# Nanobody edits against a streptococcal GTP cyclohydrolase

The target was GTP cyclohydrolase from Streptococcus, possibly a single domain of it.

Target sequence: MAFQKTKGRYASFGIATSLPPELIDTFWEIIDHYLKGVFPLNSILTFKIIKNNNYLSYEYFDRKAGTRIVFDYKARFDPFYPETVYIVDNSGIETILLPHELN

Starting nanobody, numbered sequentially: QVQLQESGGGLVQAGSSLRLACAATGSVSNLNLRGWYRQAPGKQRGMVAIIWRSGTIHYADSVKGRFTISRDNAKNTVYLQMNSLKPEDTATYYCHALEGGVDRIRLGAPSYWGQGTQVTVSS

The two are predicted to dock like this:
Amino acid sequence: MAFQKTKGRYASFGIATSLPPELIDTFWEIIDHYLKGVFPLNSILTFKIIKNNNYLSYEYFDRKAGTRIVFDYKARFDPFYPETVYIVDNSGIETILLPHELN
Amino acid sequence: QVQLQESGGGLVQAGSSLRLACAATGSVSNLNLRGWYRQAPGKQRGMVAIIWRSGTIHYADSVKGRFTISRDNAKNTVYLQMNSLKPEDTATYYCHALEGGVDRIRLGAPSYWGQGTQVTVSS
Repeated sequence: MAFQKTKGRYASFGIATSLPPELIDTFWEIIDHYLKGVFPLNSILTFKIIKNNNYLSYEYFDRKAGTRIVFDYKARFDPFYPETVYIVDNSGIETILLPHELN
Repeated sequence: QVQLQESGGGLVQAGSSLRLACAATGSVSNLNLRGWYRQAPGKQRGMVAIIWRSGTIHYADSVKGRFTISRDNAKNTVYLQMNSLKPEDTATYYCHALEGGVDRIRLGAPSYWGQGTQVTVSS
């Protein structure tokens, strides 16, 4: 199972220039406090940043498990934020990426 | 504010059954996710079973088919029926509650933990 033995955590240049640090850190909070130890995690996690009135939510989706969870966060939604975000575990090196950065 | 109280732990022989109960008191109307976690000596705390307000349930692979989570909404109590107990099930069992809506969680909302109940399974 992925995300079990973290060696390092990183955000790509695209993520670091597209999202404020608070929102980047919130992805790790979601993994650590709500997903890890609760669900079996694949090596690639899929999130969307979606509008919730004037605020935003993080939508987690696991296609294999059929799991969909919405995490409401009290931060203002900005339509210029990336919609889809991937988080990849490569042997303990965990990286937040934009979709085009997977390749 | 929510308080959680576990009960039903004890010392049993392998192959036996136990039922744990976790009663919630206080401002319980907003609780969405309820669950059981366990921690054995030398190991990290791990999920055993969780139940959403919707009734959706998830189990750790190590307990599937042996353990059953259920809830009694009238008593605000969640149960863990533990059958076919093994020595490796020996741990302190904690109940957990988290506020949120149906299949939604409000980040920054408080989570609540019980004090734990010991389950010991002898061979």

All structures and effects described here are unverified predictions, computed rather than measured.

## Step 1: H58Y+D103N+S111D

The starting design served as the first template. Its CDR2 residue His58 rested against target Phe39. In CDR3, Asp103 formed a backbone hydrogen bond with target Val70, and Ser111 had no stable contact.

The variant was predicted to keep about the same affinity, so the template stayed. Asn103 preserved the backbone bond, which does not involve the side chain. Tyr58 lost the Phe39 contact, and Asp111 found no partner. Small opposing effects may have cancelled.

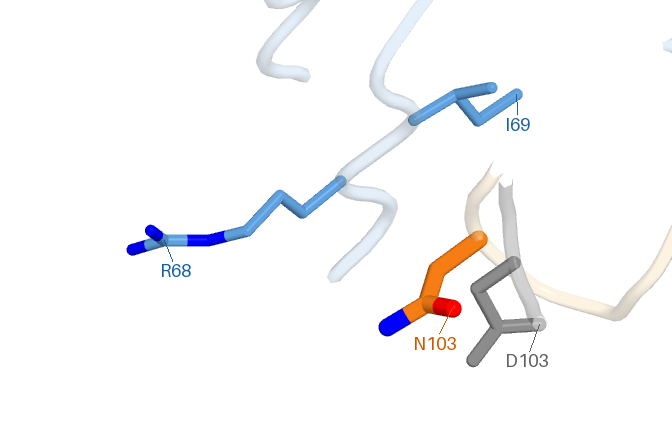
D103N near target Arg68 and Ile69, with the old side chain in gray, the new one in orange and target residues in blue. Dashes in these pictures mark polar contacts in a single prediction; the discussion ignores those that don't recur across predictions.

## Step 2: W52F

Binder Trp52, in CDR2, lay against Ile69 on a target strand.

Following W52F, the target was predicted to be bound better, and this variant became the template. Phe52 packed on the target's loop residue Phe39 instead, while framework Met47 lost its contact with target Val38. The smaller, wholly nonpolar ring may have fitted this hydrophobic surface more easily.

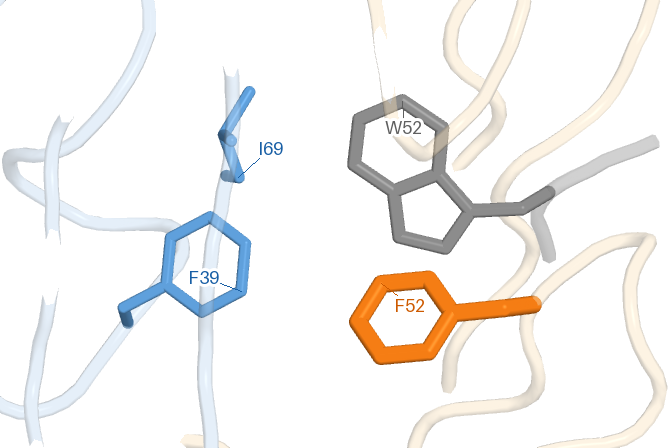
W52F with target Phe39 and Ile69.

## Step 3: D103N

This edit, now made alone, exchanged acid for amide at binder Asp103, whose backbone paired with target Val70.

The mutant was expected to bind far less avidly than the template and was dropped. It had no reliable binding pose. Losing a charge near target Arg68 might have mattered, but Asp103 had shown no salt bridge there, and step 1 had tolerated the same edit. The effect apparently depended on the surrounding sequence.

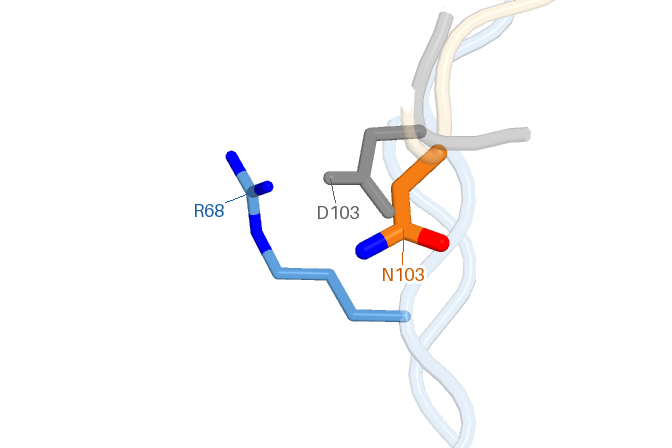
D103N beside target Arg68.

## Step 4: D103S

Binder Asp103, bonded through its backbone to target Val70, was shortened to a neutral serine.

The predicted effect on binding was detrimental, though less so than with asparagine, and the template was retained. The complex was again too uncertain to interpret. Serine can make the same backbone bond, so the side chain may have influenced the shape of CDR3.

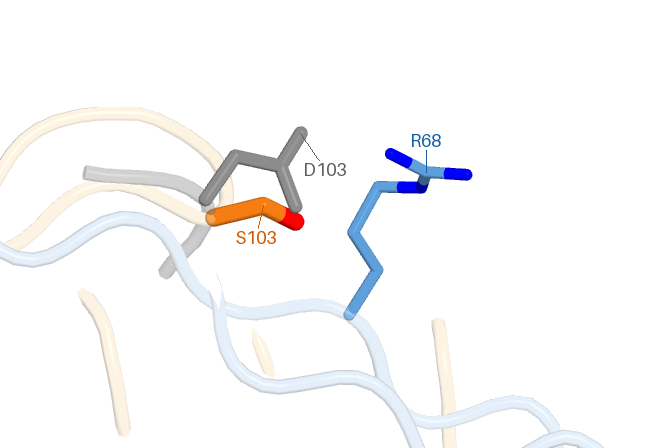
D103S beside target Arg68.

## Step 5: L33F+I105V+A109R

Binder Leu33, in CDR1, only grazed target Phe39. In CDR3, Ile105 packed on target Tyr34, Ile69 and Phe71 and made backbone bonds to Val70 and Asp72. Binder Ala109 hydrogen-bonded through its backbone to Tyr34.

For predicted binding, the combination was severely detrimental and was discarded. No dependable pose emerged. Valine could have underfilled the hydrophobic site, or either larger residue could have crowded the interface, but the edits were not separated.

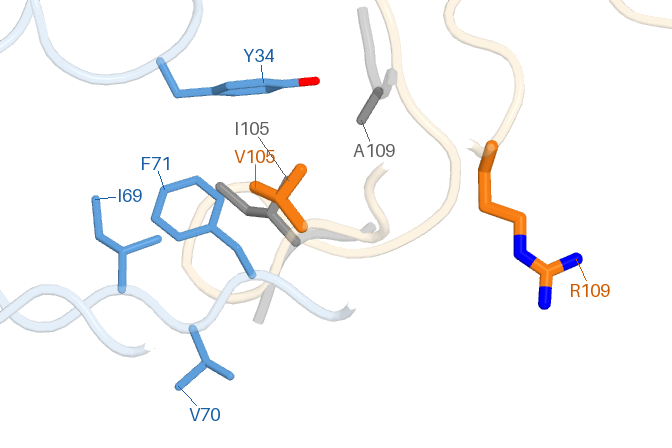
I105V and A109R with target Tyr34, Ile69, Val70 and Phe71.

## Step 6: D103L

Hydrophobic leucine replaced binder Asp103, the backbone partner of target Val70.

The variant was predicted to lose much of its affinity and was not kept. It could not be placed on the target with confidence. On this template, aspartate had outperformed an amide, a small alcohol and a hydrocarbon, suggesting that its charge or conformational preference helped in this setting.

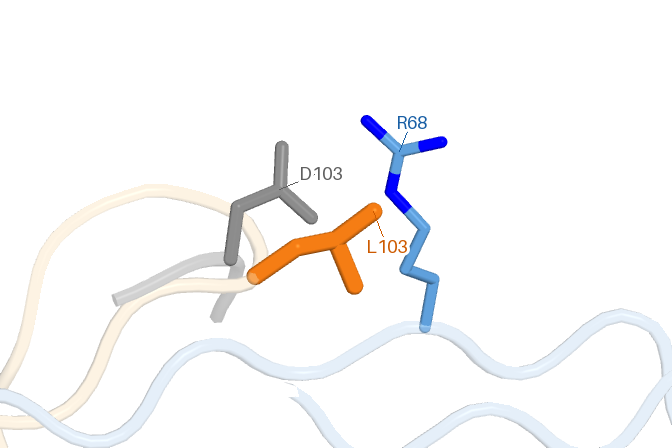
D103L beside target Arg68.

## Step 7: R104V

Binder Arg104, in CDR3, lay across target Val70 and formed a salt bridge with Asp72.

Following R104V, the target was expected to be bound far worse, and the template stood. The variant had no well-defined pose. Valine suits a strand but has neither arginine's reach nor its charge, so loss of the salt bridge was a likely cause.

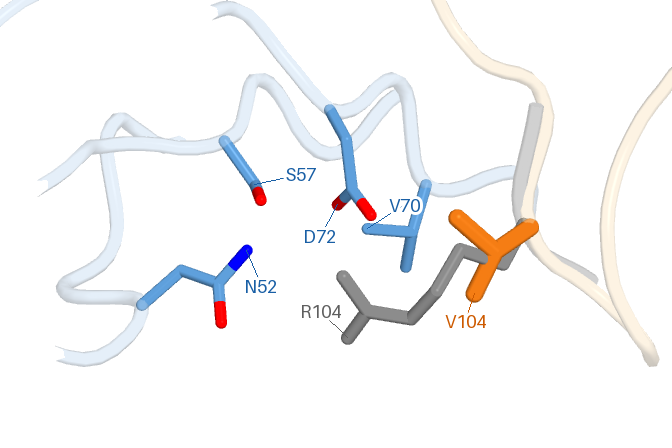
R104V with target Asn52, Ser57, Val70 and Asp72.

## Step 8: I50F+R104T+L107S

Binder Ile50, in CDR2, touched target Phe39, and Arg104 engaged target Val70 and Asp72. Binder Leu107, in CDR3, nestled among target Ile30, Tyr34, Phe71 and Tyr73, with a backbone bond to Asp72.

The mutant was predicted to bind far less avidly and was set aside. Its binding mode was unresolved. Threonine could not form the salt bridge, and serine offered little to the hydrophobic pocket between helix and strand. Either might have sufficed, and the part played by Phe50 was unknown.

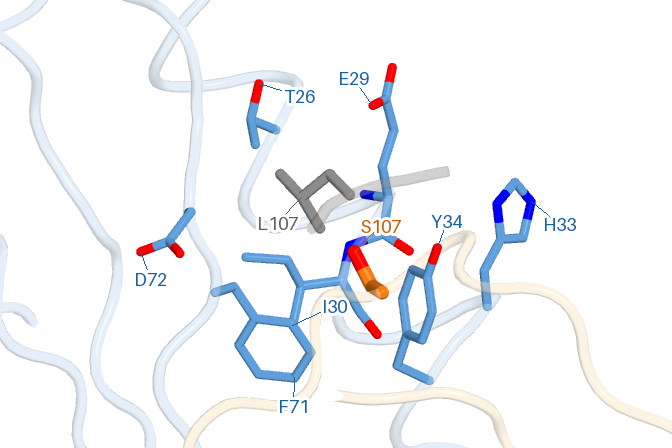
L107S, with the variant laid onto the template's pose, near target Ile30, Tyr34, Phe71 and Asp72.

## Step 9: L33R+D103N+S111D

In the template, binder Leu33 brushed target Phe39, Asp103 paired with the backbone of target Val70, and Ser111 had no lasting partner.

The computed effect on binding was favorable, and all three edits entered the template. Asp111 packed against and hydrogen-bonded to His33 on the target helix. Binder Arg33 lightly touched target Tyr34 and Val38, while Asn103 kept only marginal contact with Val70.

Nearby packing also shifted. Binder Met47 moved from target Pro40 to Val38, binder Phe52 met Ile69, and binder His58 met Phe39. Binder Tyr37 and His96 left Val38.

A carboxylate suits a histidine partner, so Asp111 plausibly contributed. However, D103N and S111D had brought no net gain alongside H58Y in step 1, and no single edit could be credited.

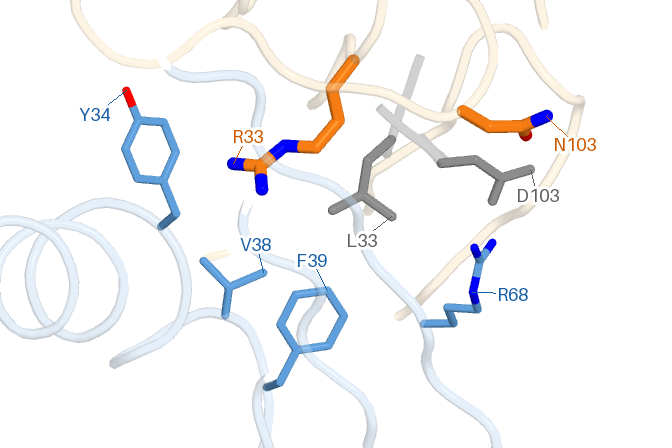
D103N and L33R with target Tyr34, Val38, Phe39 and Arg68.

## Step 10: L31I

Binder Leu31, in CDR1, made no persistent contact with the target and was exchanged for its isomer.

As far as modelled binding went, L31I was detrimental, so leucine stayed. Ile31 also lay off the interface, although binder Arg104 lost its packing against target Asp72. The contacts offered no direct explanation, but branching nearer the backbone may have altered the loops.

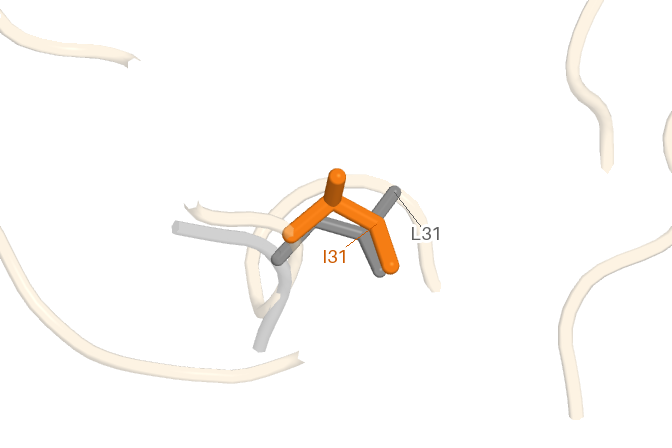
L31I, with no target residue close enough to be drawn.

## Step 11: R33L+H58Y+L107P

Binder Arg33 skimmed target Tyr34 and Val38, and binder His58 rested on Phe39. Binder Leu107 contacted target Ile30, Tyr34, Tyr58, Phe71, Asp72 and Tyr73, including its backbone bond to Asp72.

The variant was predicted to lose affinity heavily and was rejected. No credible pose was found. Proline lacks a backbone NH and could have disrupted both strand pairing and pocket filling, though the other edits may have added to the loss.

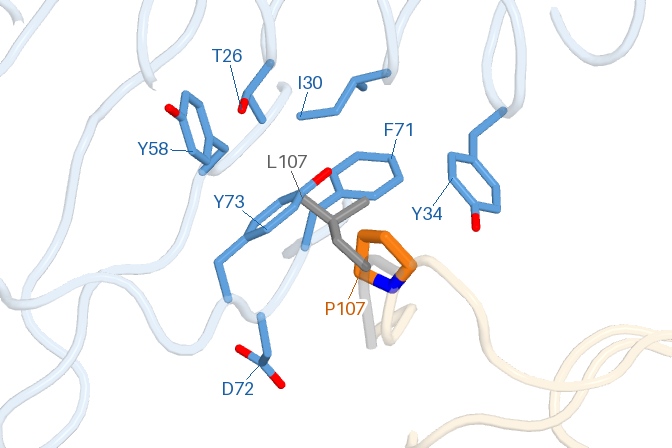
L107P among target Ile30, Tyr34, Tyr58, Phe71, Asp72 and Tyr73.

## Step 12: R33K+N103D+D111I

Binder Arg33 had light contact with target Tyr34 and Val38, as did Asn103 with target Val70. Binder Asp111 was hydrogen-bonded to target His33.

Following these edits, the target was predicted to be bound far worse, leaving the template unchanged. The pose became unreliable. Isoleucine's side chain could not hydrogen-bond to the histidine, but earlier templates had managed without that bond, so it was probably not the whole explanation.

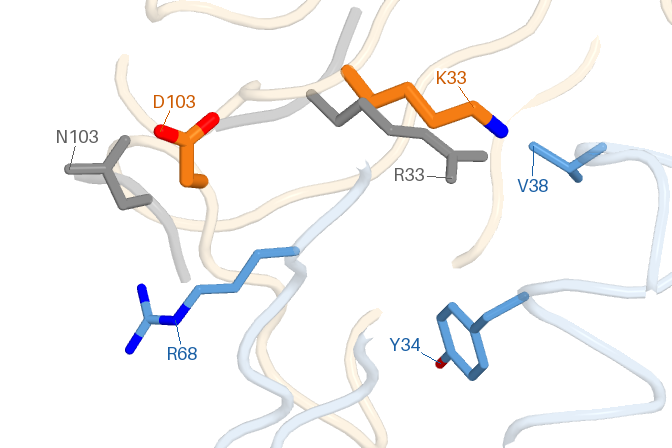
N103D and R33K with target Tyr34, Val38 and Arg68.

## Step 13: R33K+F52N+L107Y

Binder Arg33 sat at the fringe of target Tyr34 and Val38, Phe52 covered target Ile69, and Leu107 filled the pocket between helix and strand.

The mutant was expected to bind much less avidly and was not carried forward. Its position on the target was uncertain. Tyrosine may have been too bulky for the pocket and asparagine too polar for Ile69, while the effect of lysine was never isolated.

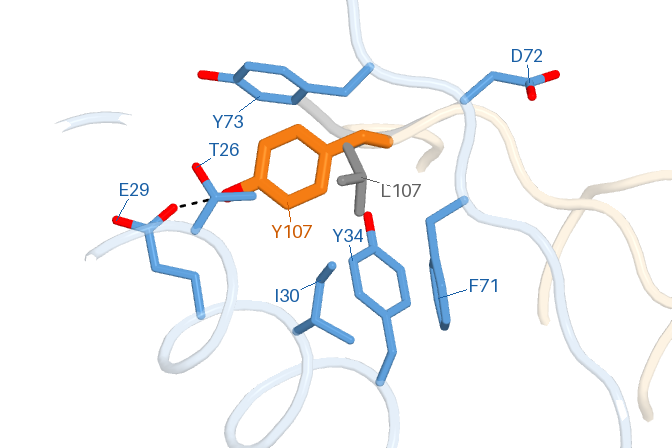
L107Y with target Ile30, Tyr34, Phe71, Asp72 and Tyr73.

## Step 14: N32S

Binder Asn32, in CDR1, had no regular contact with the target.

The predicted effect of N32S on binding was strongly favorable, and the variant became the template. Ser32 made no stable contact either. Elsewhere, binder His58 gained a hydrogen bond to the backbone of target Val38, and Asn103 formed the backbone bond with Val70. The benefit therefore seemed indirect, perhaps because a smaller side chain let the neighboring loops settle.

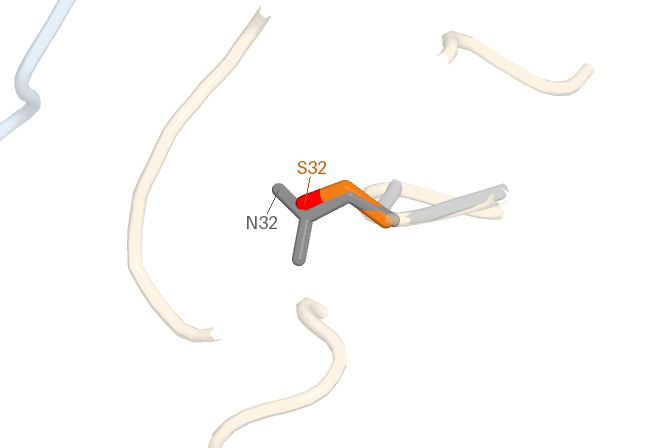
N32S, with no target residue near enough to be shown.

## Step 15: T56K

Binder Thr56, in CDR2, did not consistently reach the target.

For predicted binding, T56K was roughly neutral and was not adopted. The longer lysine hydrogen-bonded to the backbone of target Gly66, but binder His58 lost its bond to Val38. The gain and loss may have offset each other.

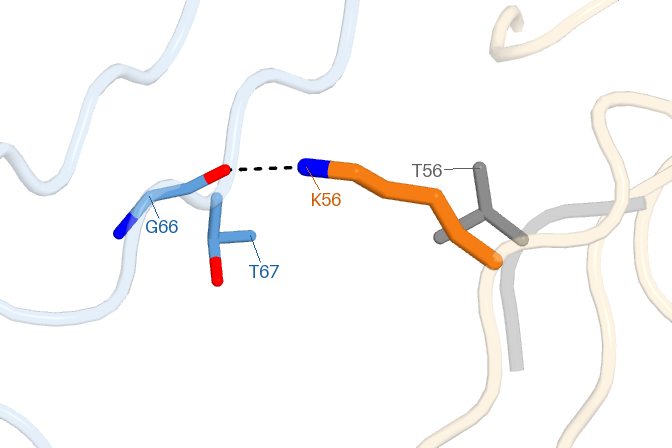
T56K with target Gly66 and Thr67.

## Step 16: H58Y

Binder His58 both packed on target Phe39 and hydrogen-bonded to the Val38 backbone.

The variant was predicted to lose affinity, so histidine stayed. Tyr58 kept the Phe39 contact but bonded to target Thr67 in place of Val38. The compact imidazole probably fitted this loop better, although step 1 had tolerated tyrosine in a different sequence.

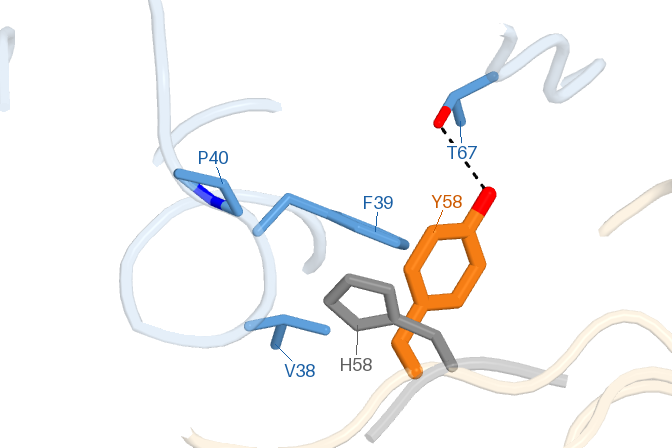
H58Y with target Val38, Phe39, Pro40 and Thr67.

## Step 17: D111E

Binder Asp111, packed against and hydrogen-bonded to target His33, was lengthened by one methylene.

Following D111E, the target was expected to be bound worse, and aspartate was retained. Glu111 kept the hydrogen bond but lost the packing, and binder His58 lost its bond to Val38. With the charge unchanged, the shorter reach of aspartate appeared to matter.

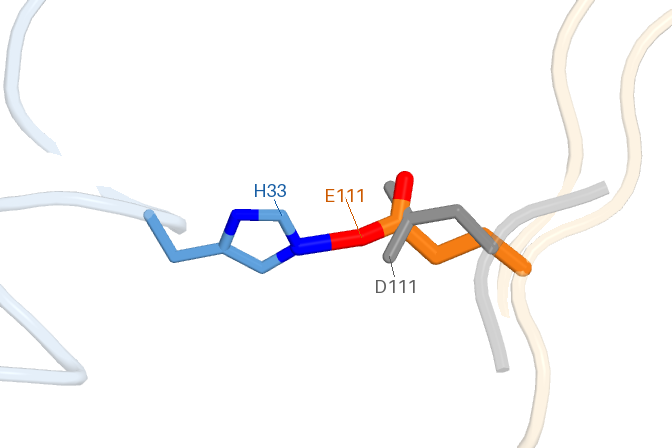
D111E beside target His33.

## Step 18: R106T

Binder Arg106, in CDR3, made only glancing contact with target Tyr34 and Asp72.

The mutant was predicted to bind about as well as the template, which remained in place. Thr106 made the same faint contacts. Binder Arg33 gained a hydrogen bond to the Tyr34 backbone, while binder His58 lost its bond to Val38. Unlike Arg104, this arginine seemed dispensable.

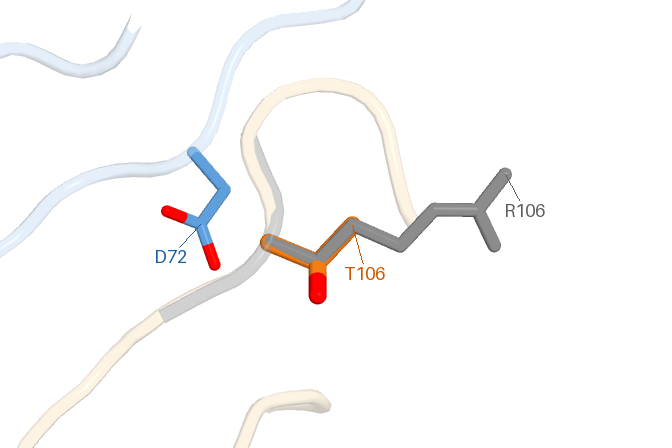
R106T beside target Asp72.

## The best design

The best design came from step 14 and carried N32S+L33R+W52F+D103N+S111D. It was predicted to bind far better than the starting nanobody, with a confidently modelled interface.

Final sequence: QVQLQESGGGLVQAGSSLRLACAATGSVSNLSRRGWYRQAPGKQRGMVAIIFRSGTIHYADSVKGRFTISRDNAKNTVYLQMNSLKPEDTATYYCHALEGGVNRIRLGAPDYWGQGTQVTVSS

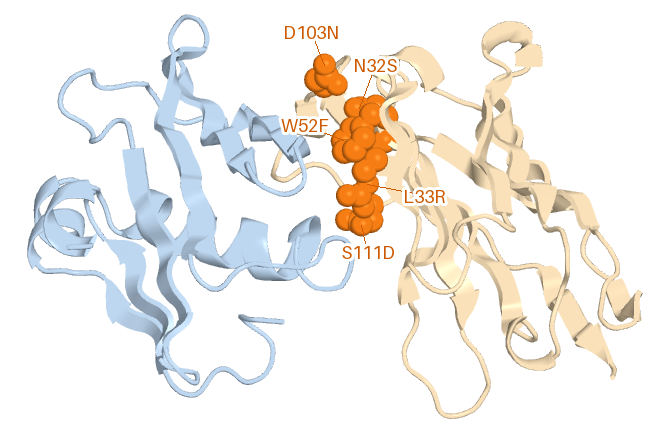
The whole final complex, with the target in pale blue, the binder in pale orange and side chains that differ from the start as orange spheres.

## What the predictions favor

The predictions favored a CDR3 that paired with the target strand, using the backbone of binder residues 103, 105 and 107 to bond with Val70 and Asp72. Binder Arg104 supplied a long, positive side chain that bridged to target Asp72 and hydrogen-bonded to Ser57. Aliphatic Ile105 and Leu107 filled the surface formed by target Ile30, Tyr34, Tyr58, Phe71 and Tyr73, with binder Leu98 also on Tyr34.

A second patch favored nonpolar or aromatic binder residues: Met47 on target Val38, Ile50 and His58 on Phe39, and Phe52 on Ile69. At binder position 111, a short acid suited target His33. In CDR1, Leu31 and a small Ser32 were preferred despite lying off the interface. Binder positions 56 and 106 each tolerated a substitution.

The predictions argued against removing Arg104, lengthening Asp111 or replacing His58 with tyrosine. Changes to Ile105 or Leu107 always fared badly, though they were tested only in combinations. Position 103 depended on context: aspartate was preferred on the W52F template, and asparagine succeeded there only together with binder Arg33 and Asp111.